Designing a minibinder against a PucR helix-turn-helix domain

Our target is a mycobacterial protein containing a PucR C-terminal helix-turn-helix domain, and we may be looking at only one domain of it. The site of interest is a patch of helices with an adjoining loop.

Here is the target: MRQFALTRPEAPNLAIGTLSSGVEGFRQSHREAESARRVALVGKREPTVIAASDPGLSIAALLSGDVAETRGWVLNVLGGLAGDEENDARLRETLRVFLSCGCSYKTAAEELNLHFNTVKYRVGRAVARRGREIGEDRLDLELALLICHWYGAAVLQPR

And here is the starting binder, 86 residues long: DTRYQAFFVETKSDARIFLNQLLDDAEVEGNKEFASRVEELLEILEESGYEDYFAVVIEVKSEEDLNAYLYAYDEELGEYVNLSDN

In silico complex, binder last:
């Protein structure tokens, strides 16, 4: 079965809508592909292949019309972890994957292709940089990390 | 205040992998002093006669002031011994 993909000659990114049937299915697939493309453009992701089924992309697309307010919320949730340097990005990615794996260091290490102890070390550094433990606001934390994953610098503390 | 965290590693191969990833993180963070310390521990690890049951202890004085120590379990002594401070 072939996935339908929307691409443009002047764009390096590939945005793929989900396969659906019928006239309404075609319209939905088109809307999904356009939403994924908007997320890719806001996040300035290069090179990238983006599908509407990618984790958290639909939520990011819903927020695409209010990036400035989303940035303020992300900075509030992440504190010092919201920096836009490479080491901040490594800590955020490791923490995001760890949480998505049910707080399993082993599973996150397999996903990230890292040693278990490296994940444990980075999660500790991420929590310390954030300045707060993972607690009652875990859902907000996971959402903020997903938004950073998709939007990058657009929602991070500029340098 | 200074904080310590111990990371236990079962084999020399796993210890090498962990220390190399720690080194990469230290370099990305621009912490040259900590990176140099981790390189020293990698050398000690490879030169040691121990093959199994290691611990790496990270000393955190601040976010930018990190140190590390390498231990191995000595079966004759029945305890972990510090390889990095000899």
């Amino acid at each position: 079965m072939r996935q339908f993909a929307l691409t443009r000659p002047e764009a390096p990114n590939l945005a793929i809508g989900t396969l659906s049937s019928g006239v309404e299915g075609f319209r939905q697939s088109h809307r999904e592909a356009e939403s994924a493309r908007r997320v890719a453009l806001v996040g300035k992701r290069e090179p990238t292949v983006i599908a509407a089924s990618d984790p958290g992309l639909s939520i990011a697309a819903l927020l695409s019309g209010d990036v400035a307010e989303t940035r303020g919320w992300v900075l509030n949730v992440l504190g010092g972890l919201a920096g836009d340097e490479e080491n901040d990005a490594r800590l955020r990615e490791t923490l995001r994957v760890f949480l998505s794996c049910g707080c399993s260091y082993k599973t996150a290490a397999e996903e990230l292709n890292l040693h278990f102890n490296t994940v444990k070390y980075r999660v500790g550094r991420a929590v310390a940089r954030r300045g707060r433990e993972i607690g009652e606001d875990r859902l907000d934390l996971e959402l903020a990390l997903l938004i950073c994953h998709w939007y990058g610098a657009a929602v991070l503390q500029p340098r | 205040d200074t904080r310590y965290q111990a990371f236990f590693v079962e084999t020399k191969s796993d210890a090498r992998i962990f220390l190399n990833q720690l080194l990469d993180d230290a370099e990305v963070e621009g912490n040259k002093e900590f990176a140099s310390r981790v390189e020293e521990l990698l050398e000690i690890l490879e030169e040691s006669g121990y093959e199994d049951y290691f611990a790496v202890v990270i000393e955190v004085k601040s976010e930018e002031d990190l140190n590390a120590y390498l231990y191995a379990y000595d079966e004759e002594l029945g305890e972990y011994v510090n390889l990095s401070d000899n």

None of these binders has been made or assayed, so every structure and outcome is computed. Each round makes one edit to the best design so far, which we call the reference. At the outset, the model cannot place the binder on the target with confidence.

We begin with glutamate 29 to aspartate, in the binder's first helix. If this edit is applied, binding is predicted to go down. The charge stays and the side chain shortens by one carbon, but neither version docks reliably, so we have no contacts to explain the loss.

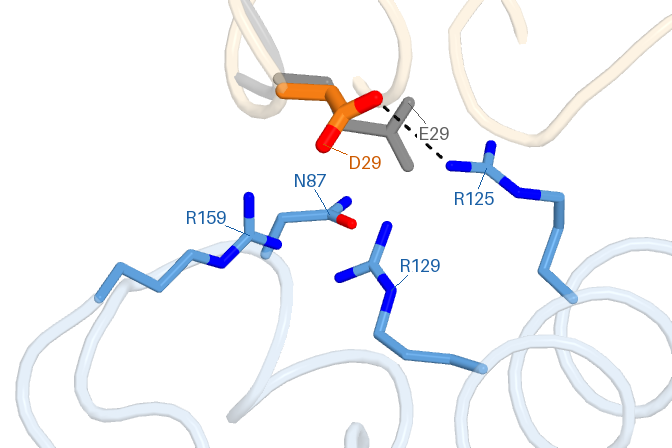
Glutamate 29 to aspartate, with the old side chain in gray, the new one in orange, and target Asn87, Arg125, Arg129 and Arg159 in blue. The close-ups each come from a single predicted structure, whose polar contacts are dashed; only those that persist from model to model count as bonds in the text.

With phenylalanine 18 to lysine, in the same helix, the predicted affinity falls. An aromatic ring gives way to a flexible, positively charged chain, and the binder's placement remains uncertain.

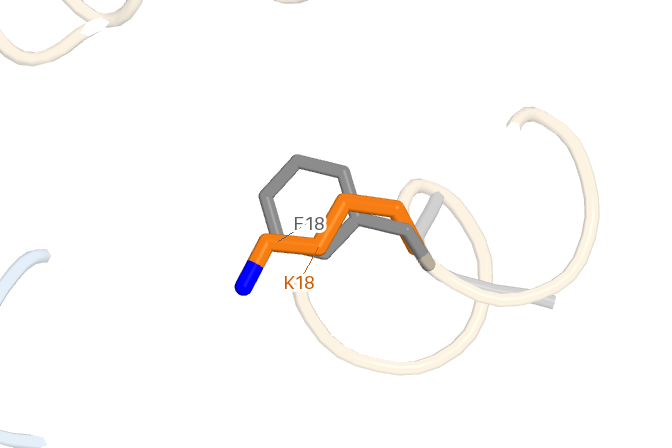
Phenylalanine 18 to lysine, with the old binder overlaid on the new pose and no target residue near enough to draw.

Next comes aspartate 24 to glutamine, also in that helix. Per the model, it probably impairs recognition of the target. Losing a negative charge could matter at an arginine-rich site, though without a trustworthy pose that is conjecture.

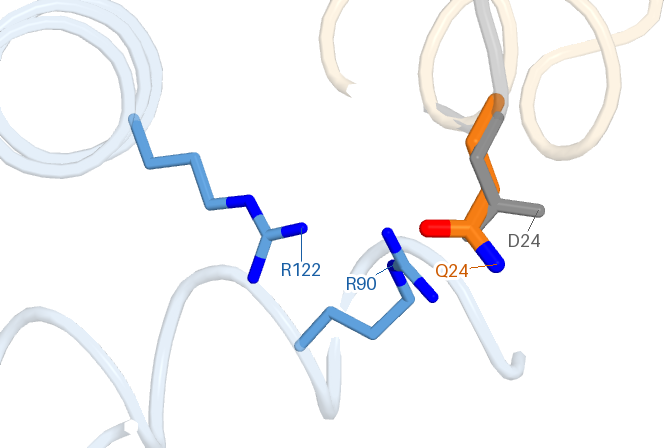
Aspartate 24 to glutamine, shown with target Arg90 and Arg122.

We return to an earlier position with phenylalanine 18 to serine. The modelled interaction between the target and this variant suffers, and again no dependable pose emerges. A long charged replacement and a small polar one have both done worse, which suggests that the hydrophobic ring is useful.

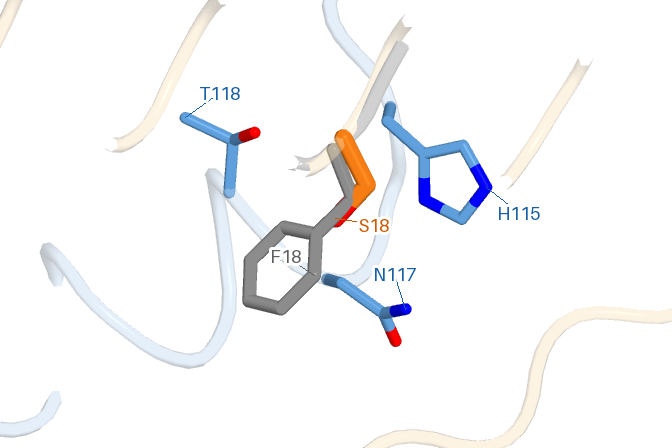
Phenylalanine 18 to serine, shown with target His115, Asn117 and Thr118.

Leucine 66 to arginine, on the binder's third strand, is predicted to be detrimental to binding relative to the reference. It puts a charge in place of a hydrophobic side chain, but with the docking unresolved we cannot trace the effect.

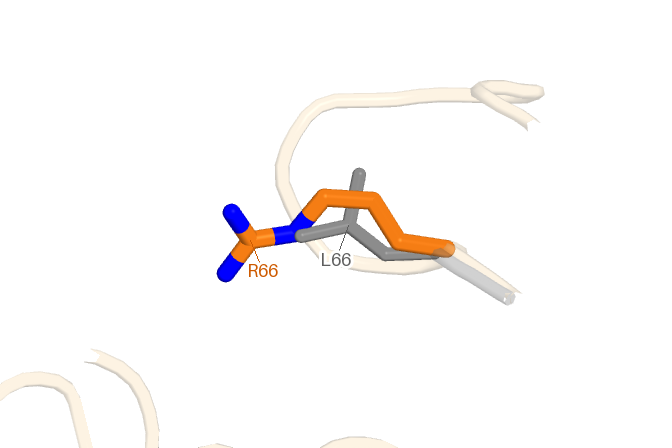
Leucine 66 to arginine, with the old binder overlaid on the new pose and no target residue within drawing range.

If we change glutamate 63 to aspartate, in a binder loop, binding is expected to stay about flat. Asp63 does form salt bridges with the target's Arg125 and Arg129, and its backbone hydrogen-bonds to Arg125. These are chemically sensible pairings, but they bring no clear gain, so we keep the starting design.

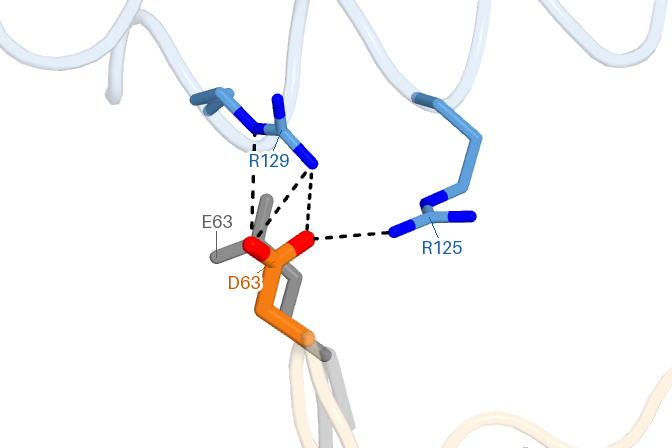
Glutamate 63 to aspartate, shown with target Arg125 and Arg129.

With glutamine 21 to tyrosine, in the first helix, the computed affinity stays roughly where it was. The new ring rests against the target's Met1 and Phe4, outside the site we are following. The reference does not change.

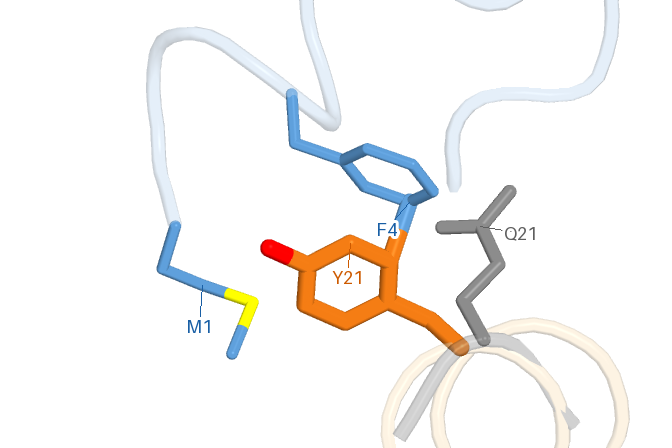
Glutamine 21 to tyrosine, shown with target Met1 and Phe4 and the old binder overlaid on the new pose.

Now we try glutamate 29 to glutamine, which per the model probably weakens recognition. This edit keeps the length and removes the charge, complementing the aspartate round. Once more, the pose is too uncertain to supply a reason.

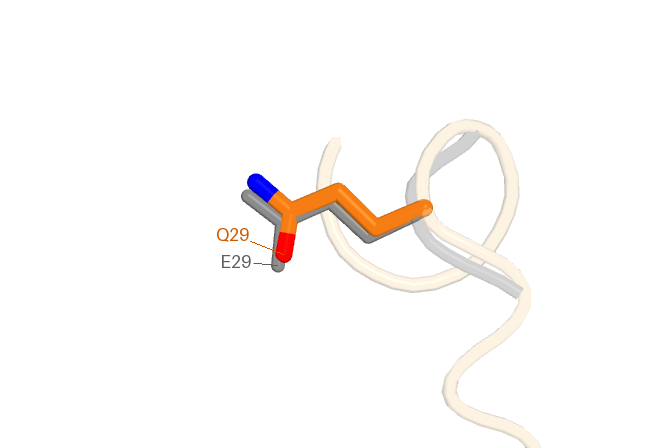
Glutamate 29 to glutamine, with the old binder overlaid on the new pose and no target residue close enough to show.

The next edit is glutamine 5 to glutamate, on the first strand. The predicted interaction benefits greatly, and this variant becomes the reference. Yet Glu5 makes no consistent contact with the target. Extra negative charge may help orient the binder toward a positive surface, but that is an inference, and the residue's own contacts do not explain the gain.

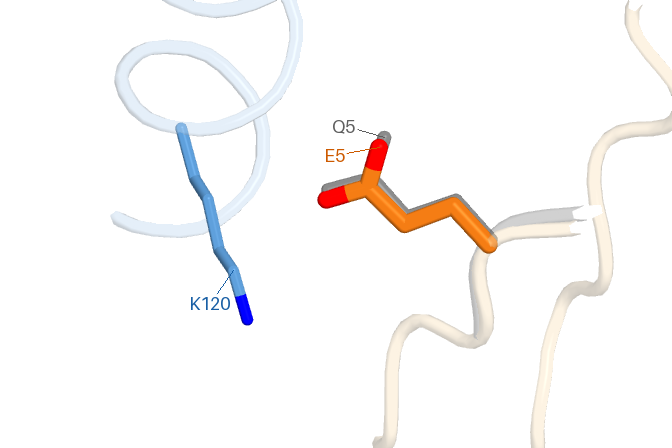
Glutamine 5 to glutamate, shown with target Lys120.

With Glu5 carried forward, we try glutamate 63 to proline, which is expected to be detrimental to binding. In the reference, Glu63 lies against the target's Arg129, forms a salt bridge with it and hydrogen-bonds to its backbone. Proline loses all of that, keeping only a hydrogen bond from its own backbone to Arg125. Since aspartate was tolerated earlier, an acidic side chain seems useful here, although proline may also constrain the loop.

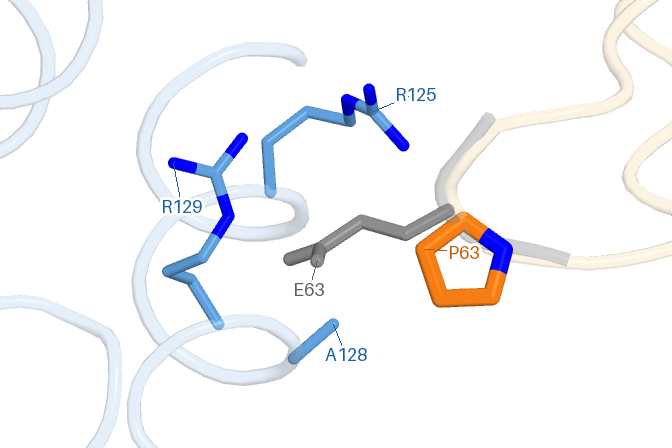
Glutamate 63 to proline, shown with target Arg125, Ala128 and Arg129.

If phenylalanine 7 to tyrosine is applied, on the first strand, predicted binding holds about level. Both rings sit against the target's Asn117, Lys120 and Tyr121. The added hydroxyl apparently contributes little, and Phe7 stays.

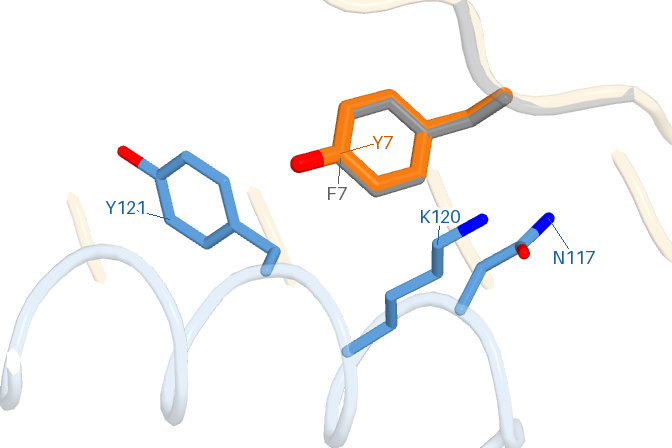
Phenylalanine 7 to tyrosine, shown with target Asn117, Lys120 and Tyr121.

With serine 13 to glutamate, in the first helix, the modelled affinity is essentially unchanged. Neither side chain has lasting contact with the target, and the edit is not kept. So adding negative charge does not help everywhere.

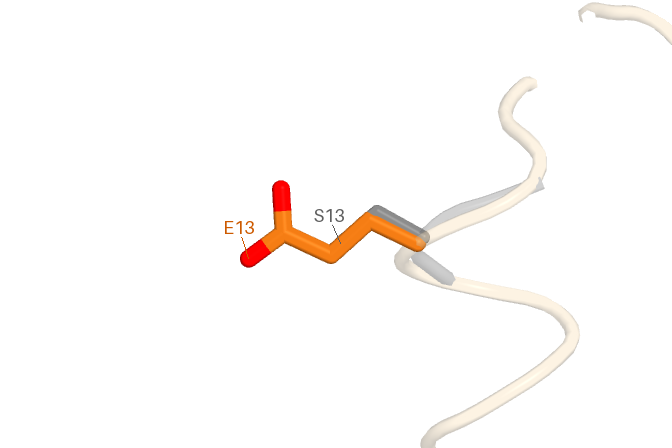
Serine 13 to glutamate, with no target residue near enough to draw.

Per the model, phenylalanine 8 to asparagine, on the first strand, probably enhances recognition, and it joins Glu5 in the reference. Before and after, the backbone at this position hydrogen-bonds to the target's Asn117, so the contacts leave the improvement unexplained. Perhaps a smaller, polar side chain suits the binder's own structure here.

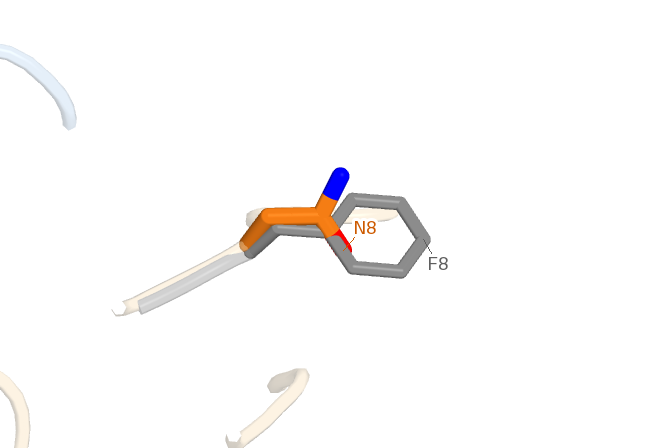
Phenylalanine 8 to asparagine, with no target residue within drawing range.

We now change glutamate 29 to alanine. The computed interaction is largely unaffected, and the reference stands. Alanine still touches the target's Asn87 but gives up glutamate's salt bridges to Arg125 and Arg129. The surroundings shift too. The binder's Glu5 gains a salt bridge with Arg125, while its Arg3 comes close to that same positive charge, and Glu63 loses its hydrogen bonds to those two target arginines and its packing against Arg129. Glu5 may be compensating, which it could not do when aspartate and glutamine were tried in the starting design.

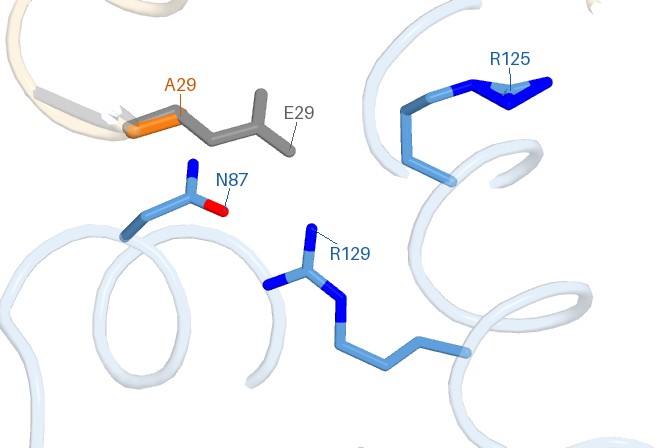
Glutamate 29 to alanine, shown with target Asn87, Arg125 and Arg129.

Leucine 66 to glutamate is, by prediction, likely to harm binding relative to the reference. Leucine only grazes the target's Tyr121 and Arg125, whereas glutamate hydrogen-bonds to the first and forms a salt bridge with the second. Meanwhile, the binder's Glu63 loses its packing against Arg129 and its hydrogen bond to that residue's backbone. Those losses may offset the new bonds. Since arginine also did worse here, the binder may simply need a hydrophobic residue at this position. We keep leucine.

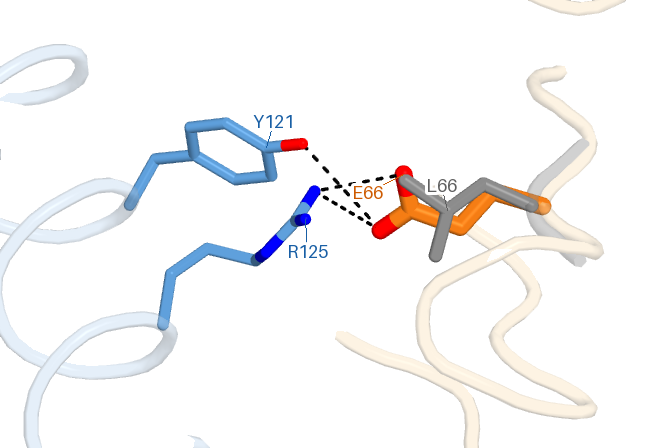
Leucine 66 to glutamate, shown with target Tyr121 and Arg125.

The best design overall therefore carries two edits, glutamine 5 to glutamate and phenylalanine 8 to asparagine. It is predicted to bind far better than the start, and its interface is modelled with confidence.

Its sequence is: DTRYEAFNVETKSDARIFLNQLLDDAEVEGNKEFASRVEELLEILEESGYEDYFAVVIEVKSEEDLNAYLYAYDEELGEYVNLSDN

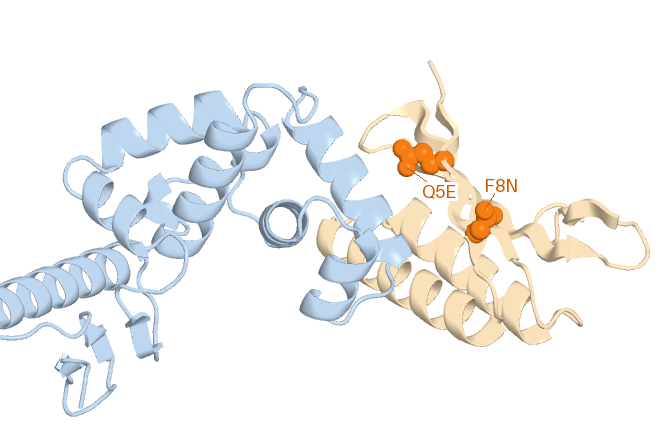
The whole final complex, with the target in pale blue, the binder in pale orange, and side chains that differ from the start as orange spheres.

So what does this target want? The predictions favor hydrophobic packing around its 114 to 121 stretch. The binder's Phe7 covers Asn117, Lys120 and Tyr121, and tyrosine serves about as well. Phe18 meets His115, Asn117 and Thr118, consistent with the losses when its ring is removed. Asp14 and Ile17 also rest on His115, while Leu22 and Ile58 lean on Tyr121, though none of these four was varied. For polar contacts, Gln21 hydrogen-bonds to Thr118 and the backbone of His115, and the backbone of Asn8 bonds to Asn117.

The predictions also favor acidic side chains facing the target's arginines. The binder's Asp24 pairs with Arg90, Asp25 with Arg90 and Arg122, and Glu63 with Arg129, while Val28 packs against Glu86, Asn87 and Arg90. Glu29 reaches Arg125 and Arg129, although alanine is tolerated there in the improved design. Glutamate at 5 and asparagine at 8 are favored for reasons their contacts do not reveal.

Finally, the predictions argue against lysine or serine at binder position 18, glutamine at 24, proline at 63 and either charge at 66, and, at least in the starting design, against aspartate or glutamine at 29. A new salt bridge alone does not assure better predicted binding, so check what happens to the contacts around it.